# Design review: a minibinder against beta-lactamase

The target is beta-lactamase from Acinetobacter bereziniae.

Target sequence: MKNLILLLSFLPLMAYAEVNNLDLEKIQAKIHSNPVFKNTLDQCPADQKLSDGIKTTKTYFKKQQSCQNNIKSCYAKCLDKDGYACYFTALELQSANYKIDAEKLFQKGCEAGVPTACTNRASGIEFYAQQGLSIQQNQCITKAFKQTCDMNDPWGCTMYASKLISGIEPQIDYQKALKILNKSCQLAQDHPACIQSIELKQYILNTMKKK

Starting binder: MKVSEERKREIARRYSEKLAEVREEYPGIDEELVRLFPRLISEALTSPDFDVDQQRHMEYMLVSFMRRVREKNRR

Predicted structure:
Amino acid sequence: MKNLILLLSFLPLMAYAEVNNLDLEKIQAKIHSNPVFKNTLDQCPADQKLSDGIKTTKTYFKKQQSCQNNIKSCYAKCLDKDGYACYFTALELQSANYKIDAEKLFQKGCEAGVPTACTNRASGIEFYAQQGLSIQQNQCITKAFKQTCDMNDPWGCTMYASKLISGIEPQIDYQKALKILNKSCQLAQDHPACIQSIELKQYILNTMKKK
Amino acid sequence: MKVSEERKREIARRYSEKLAEVREEYPGIDEELVRLFPRLISEALTSPDFDVDQQRHMEYMLVSFMRRVREKNRR
């Protein structure tokens, strides 16, 4: 029995509790009927007053676990303008396939100053665009990624560089993209955004060799 | 939130199918771009921290690049 207790205390930091699907179903129904979300998806996630990004995995997972342990309370905190409560509730909605409701909460988290919520909303605008993106939408998305990167969101930096190297312009500023990708890793070396930035850097370097 | 091994295999399959379509439609596509996305998927699938945000951003980068390829080759 002592050895089983010690083994449990050495399990990974990130033991996620499964969120009750009935609670998520009730939350998404409330989002559908709440007029505060009526025009939420029409808003651009750029030009928000952003807080500093979360750089440590410990702080991130501690906030996530707190939300998962009581998702109803987390949603209530989101309605009270707790931006991280919005962001983590949105992640649970997304995982349960309530994708549109997740986008609404990413936007609300963004408006409350959470950089990673703005990054997620900006990427969602691009992903869900069935008819392509207008010039204005492309400018909004690019600006949002730049601004979240400036506020030290590692995903903001990776997505900004990705947008630049997939860009419309005839000349791609590869040196600028490399600097931005380096920042993603400097912010958080073990973060998944850095892992993807390493692959994007390799792509850029190989492309530059070919000329 | 962790992504199941079955879901990871499905993502890899969908991506491989989409990449094959792009290569067939655009035979002159940059092979470094073609190699980028399997490497991104391989890194994600082997990561102990692969999660819903990583899946989201990986899939969204793919869509962005495919739109750019289509736009550049429209003529």

All structures and effects of sequence changes are inferred from computational prediction, not measured.

## 1. Positions 33, 53 and 54

Leu33→Lys, Asp53→Glu and Gln54→Trp on the binder: predicted binding is far below the starting design's. Originally, Leu33 in helix 2 rests on target Tyr203. In helix 3, Asp53 hydrogen-bonds to target Tyr87 and Asn120, and Gln54 lies against target Trp155 and Pro192. Lysine may be too polar for the tyrosine contact, but the variant has no reliable pose to check.

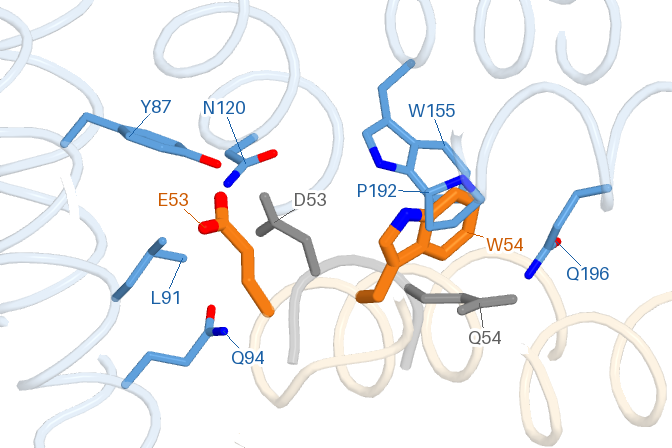
Asp53→Glu and Gln54→Trp overlaid on the earlier pose near target Tyr87, Asn120 and Trp155, with old side chains gray, new ones orange and target residues blue. Only one of the repeated predictions is pictured each time, with dashes for its possible hydrogen bonds; the text follows the consensus of the predictions, so the two can differ.

## 2. Positions 1, 36 and 65

Put simply, Met1→Tyr, Leu36→Phe and Phe65→Glu are predicted to make the binder stick much less tightly. Met1 only grazes the target, while Leu36 meets target Glu199 and Tyr203, and Phe65 covers target Ile165 and Ser166. The placement becomes uncertain, perhaps through crowding at 36 or loss of the ring at 65.

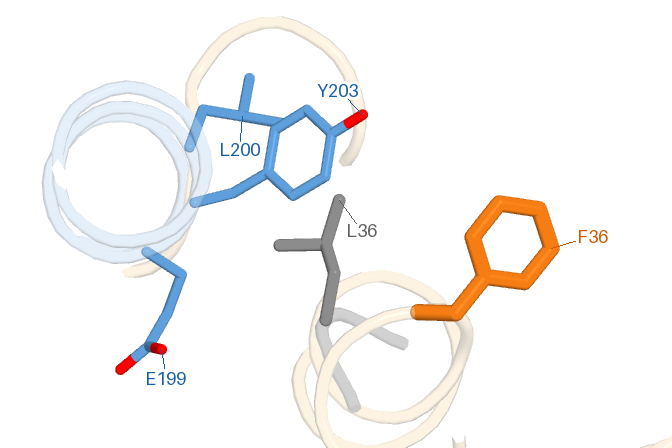
Leu36→Phe overlaid on the earlier pose beside target Glu199, Leu200 and Tyr203.

## 3. Positions 39, 53 and 65

Arg39→Val, Asp53→Tyr and Phe65→Met versus the starting design: much weaker in prediction. Valine cannot reproduce Arg39's salt bridge to target Glu199, tyrosine removes the hydrogen-bonding carboxylate at 53, and methionine replaces the ring against target Ile165. Any of these could matter, and no dependable pose separates them.

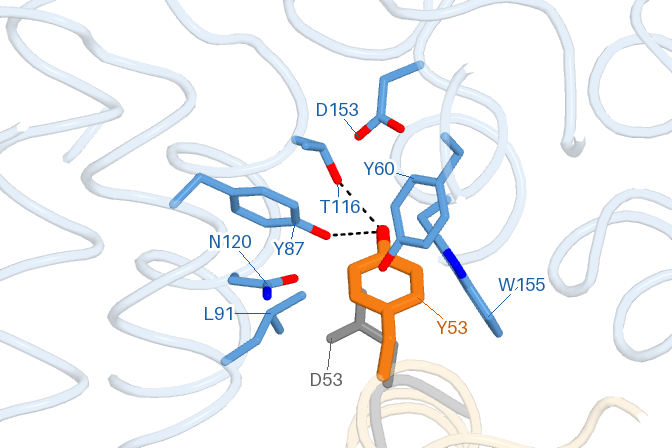
Asp53→Tyr near target Tyr87, Leu91 and Asn120.

## 4. Positions 53, 61 and 62

Modeled here are Asp53→Glu, Met61→Leu and Leu62→Phe, which appear to enhance binding greatly. Glu53 is longer than aspartate but keeps the hydrogen bonds to target Tyr87 and Asn120 and the packing on Leu91. Leu61 retains target Gln196 and Leu200 while releasing Met159 and Ser162. Neither residue at 62 makes steady target contact.

Nearby, binder Tyr60 leaves target Gly124 and gains packing and a hydrogen bond with Glu126. Binder His57 gains a backbone hydrogen bond with target Gln196, which binder Leu40 stops touching. Helix 3 may be seated better, though no single replacement can be credited. All three carry forward as the working design.

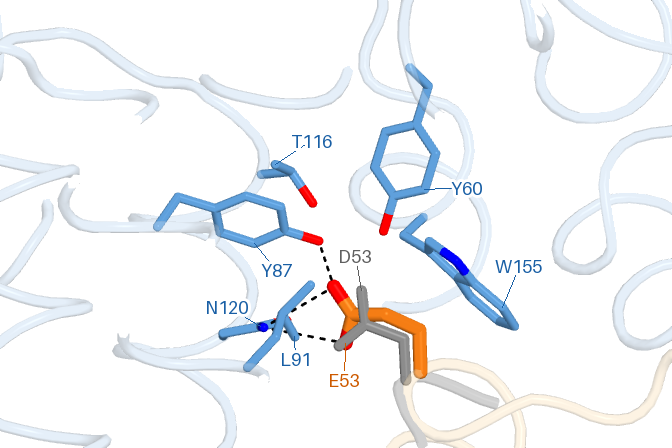
Asp53→Glu near target Tyr87, Thr116 and Asn120.

## 5. Positions 58, 67 and 68

Met58→Phe, Arg67→Gln and Arg68→His on the binder: predicted binding is sharply down from the working design. Met58 brushes target Gln196, Arg67 forms a salt bridge with target Glu126, and Arg68 leans on target Ser166. Neutral glutamine cannot supply that charge pair, a possible reason the variant finds no clear placement.

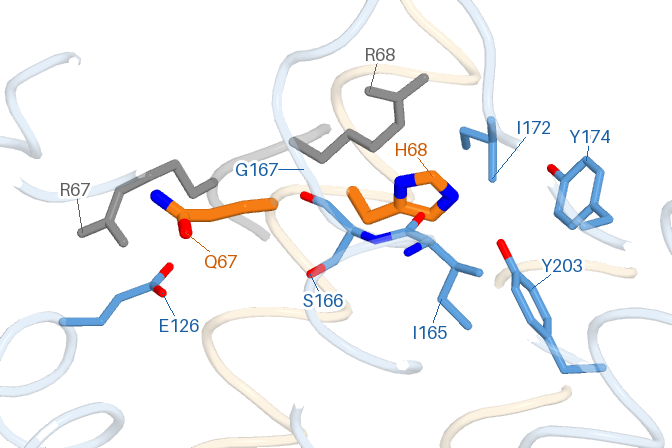
Arg67→Gln and Arg68→His overlaid on the earlier pose near target Glu126 and Ser166.

## 6. Positions 32, 33 and 64

Glu32→Asp, Leu33→Lys and Ser64→Leu are expected to loosen the working design's grip considerably. Glu32 hydrogen-bonds to target Asn206 and lies along Tyr203 and Lys210, which a shorter aspartate may struggle to reach. Lysine again puts charge beside target Tyr203, and leucine lacks the hydroxyl for Ser64's bond to target Glu126. The new contacts are unresolved.

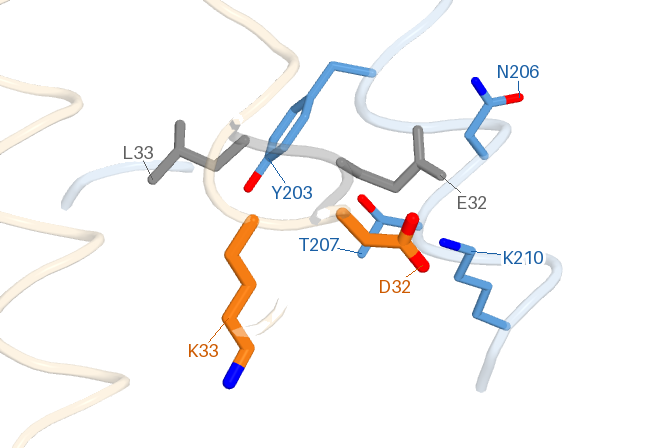
Glu32→Asp and Leu33→Lys overlaid on the earlier pose near target Tyr203, Asn206 and Lys210.

## 7. Positions 33, 60 and 63

Leu33→Lys, Tyr60→Ala and Val63→Thr versus the working design: far weaker, as modeled. Binder Tyr60 nestles among target Ser123, Glu126, Phe145 and Met159, hydrogen-bonding to Glu126. Alanine would leave that space largely empty, while threonine adds polarity where Val63 meets target Phe127. With Lys33 also present and the pose uncertain, the cause stays open.

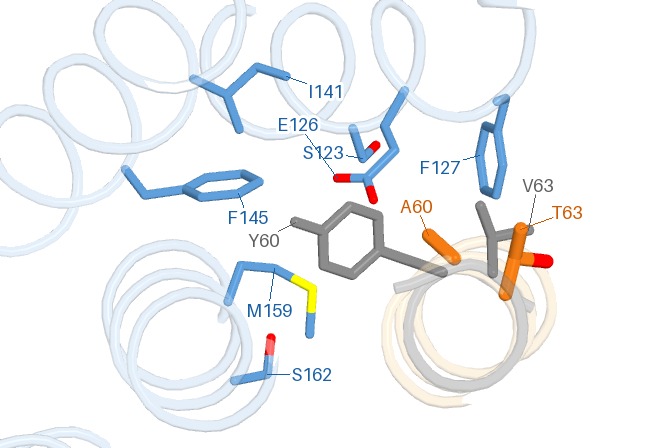
Tyr60→Ala and Val63→Thr overlaid on the earlier pose near target Glu126, Phe127 and Phe145.

## 8. Positions 54, 59 and 64

This design models Gln54→Trp, Glu59→Ala and Ser64→Leu, which appear to impair binding severely. Tryptophan adds bulk beside target Trp155 and Pro192, alanine trims the side chain resting on target Phe127, and leucine again removes a hydrogen bond to target Glu126. The latter two losses could explain the result, but no trustworthy pose emerges.

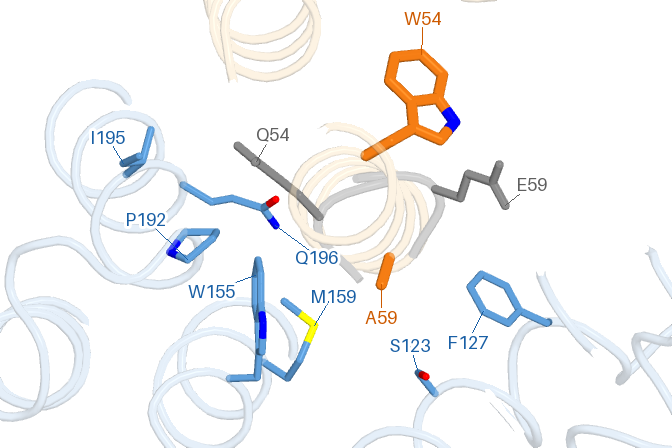
Gln54→Trp and Glu59→Ala overlaid on the earlier pose near target Trp155, Pro192 and Phe127.

## 9. Positions 35, 40 and 51

Arg35→Pro, Leu40→Val and Asp51→Gln on the binder: computed binding is far below the working design's. Removing Arg35 could ease repulsion from target Lys210, but proline tends to disrupt helices and here falls within helix 2. Valine shortens the side chain against target Glu199, while loop residue Asp51 only skims target Pro192. The variant's position is poorly defined.

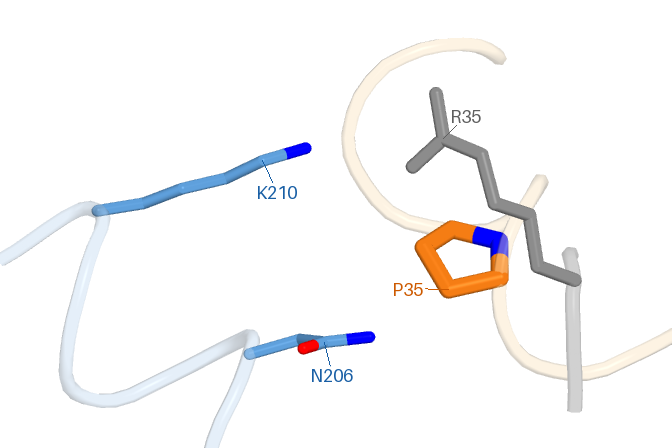
Arg35→Pro overlaid on the earlier pose near target Asn206 and Lys210.

## 10. Positions 11 and 54

Put simply, Ile11→Leu and Gln54→Trp are predicted to make the binder stick more tightly than the working design. Position 11, in helix 1, has no steady target contact either way. Trp54 keeps target Trp155 and Pro192, and its broad ring also reaches Ile195 and Gln196. Binder Leu36 gains target Leu200, and Leu40 gains packing and a backbone hydrogen bond with target Gln196. In exchange, binder His57 loses its bond to Gln196, and Leu61 leaves both target residues.

Fuller coverage of this largely nonpolar patch is the likeliest explanation, although Leu11 may contribute. Trp54 also appears in designs 1 and 8, so their losses probably reflect the accompanying residues. Both replacements join the working design.

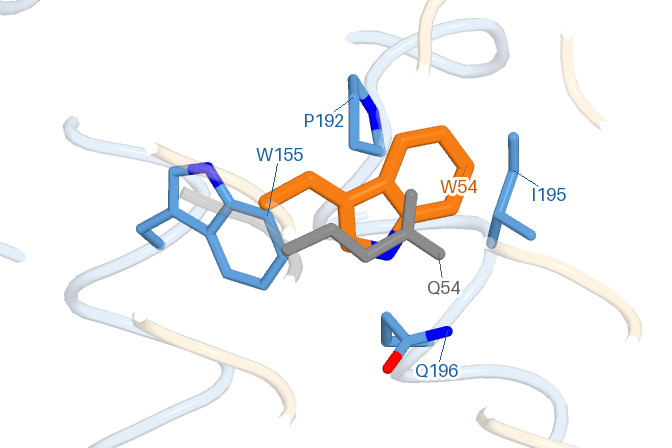
Gln54→Trp beside target Trp155, Pro192, Ile195 and Gln196.

## 11. Positions 1, 43 and 71

Met1→Ser, Glu43→Ile and Glu71→Lys versus the updated working design: predicted to be much weaker. Met1 now rests on target Glu92 and Ser95, which small serine may not reach. Glu43 touches target Ile195 and the like-charged Glu199, so isoleucine looks reasonable there, and Glu71 hardly meets target Ile168. These contacts do not readily explain so large a drop.

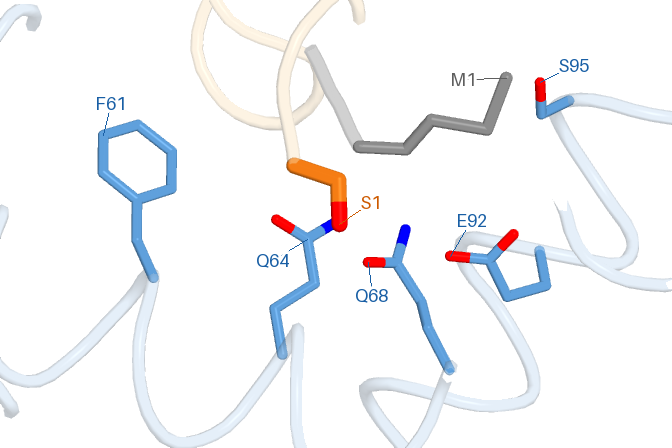
Met1→Ser overlaid on the earlier pose near target Glu92 and Ser95.

## 12. Positions 44 and 58

Ala44→His and Met58→Thr appear, in the model, to impair binding greatly relative to the working design. Both original residues only brush target Gln196, so lost contacts explain little. Histidine might crowd the interface, or threonine might destabilize helix 3, but the pose is too uncertain to tell.

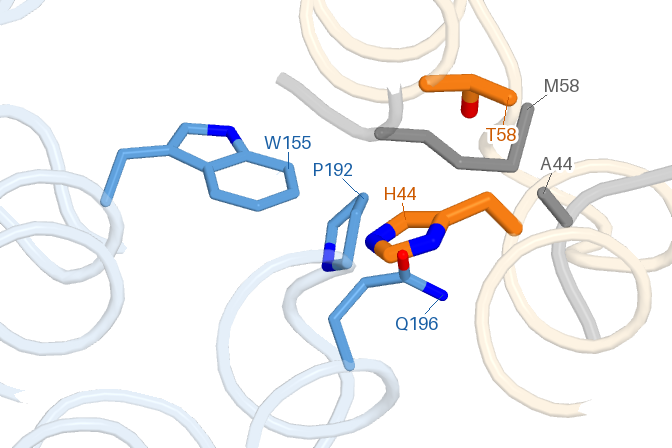
Ala44→His and Met58→Thr overlaid on the earlier pose near target Trp155, Pro192 and Gln196.

## 13. Positions 33, 36 and 59

Leu33→Lys, Leu36→Ala and Glu59→Ala on the binder: expected binding is well down from the working design, a large loss. The two leucines cover target Tyr203, with Leu36 also meeting Glu199 and Leu200, and Glu59 lies on target Phe127. Thinning the packing on both helices could explain why no stable placement is found.

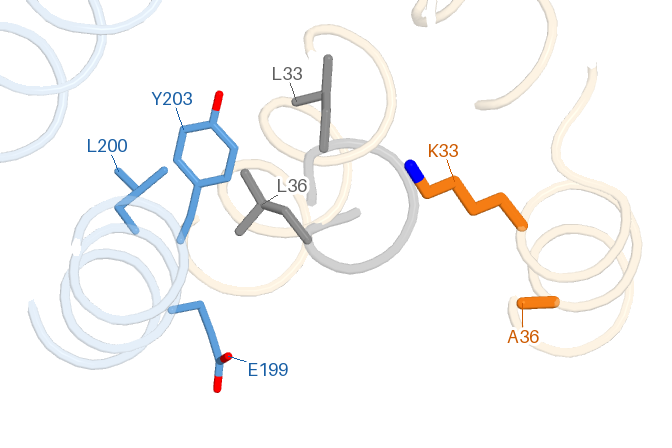
Leu33→Lys and Leu36→Ala overlaid on the earlier pose beside target Glu199, Leu200 and Tyr203.

## 14. Positions 59, 68 and 71

Glu59→Arg, Arg68→Met and Glu71→Lys are predicted to leave the binder holding far less tightly than the working design. Glu59 touches target Phe127, Arg68 touches target Ser166, and Glu71 is peripheral. None forms a salt bridge with the target, and without a credible new pose the contacts offer no clear explanation.

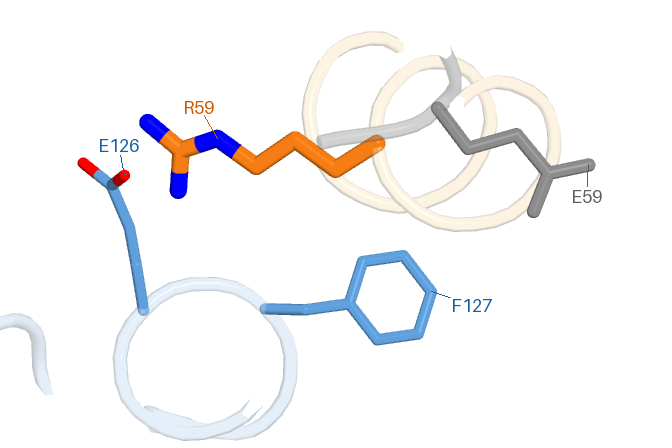
Glu59→Arg near target Glu126 and Phe127.

## 15. Positions 33, 57 and 71

Leu33→Phe, His57→Tyr and Glu71→Ile versus the working design: computed to be far weaker. His57 hydrogen-bonds to target Asn120 while fitting against Trp155 and Met159, an arrangement the larger tyrosine may not preserve. Phenylalanine adds bulk against target Tyr203, and isoleucine removes a charge near target Ile168. The uncertain pose singles out none of them.

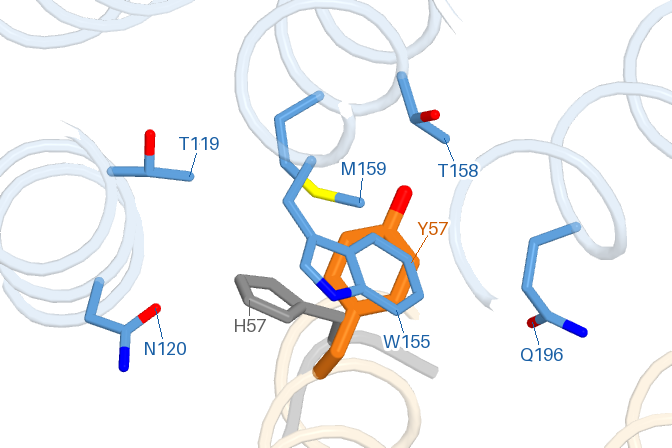
His57→Tyr overlaid on the earlier pose near target Asn120, Trp155 and Met159.

## What the predictions favor

Design 10 is the best overall, with a confidently modeled interface and far stronger predicted binding than the start. It carries Ile11→Leu, Asp53→Glu, Gln54→Trp, Met61→Leu and Leu62→Phe.

Final binder: MKVSEERKRELARRYSEKLAEVREEYPGIDEELVRLFPRLISEALTSPDFDVEWQRHMEYLFVSFMRRVREKNRR

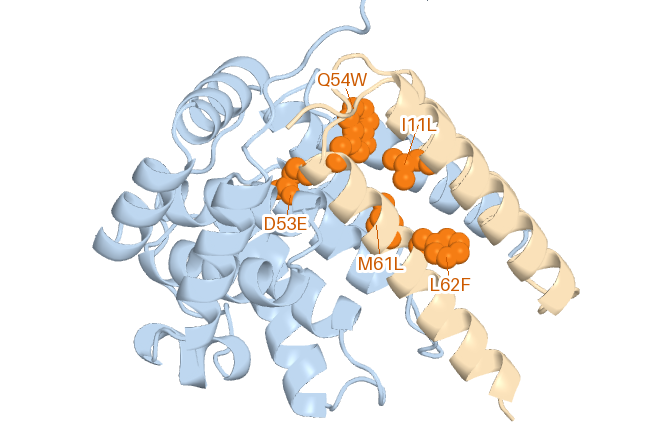
The final complex, with the target pale blue, the binder pale orange and the replaced side chains as orange spheres.

On binder helix 3, the predictions favor a carboxylate at 53 for target Tyr87, Thr116 and Asn120, and a broad aromatic at 54 over target Trp155 and Pro192. Arg56 pairs with target Glu103, His57 bonds to target Asn120, and Tyr60 and Arg67 engage target Glu126. Nonpolar Leu61, Val63 and Phe65 cover target Met159, Phe127 and Ile165, respectively, while small, polar Ser64 now bonds to target Ser166.

On helix 2, they favor leucines at 33 and 36 against target Tyr203, Leu40 against target Gln196, and complementary charges: Glu32 for target Lys210 and Arg39 for target Glu199.

Because every replacement comes with others, the cautions are provisional. The predictions argue against lysine at 33, proline within helix 2, trimming packed side chains to alanine, and removing hydrogen-bond or salt-bridge partners. Even lightly contacting positions such as 44 and 58 should not be assumed free to change.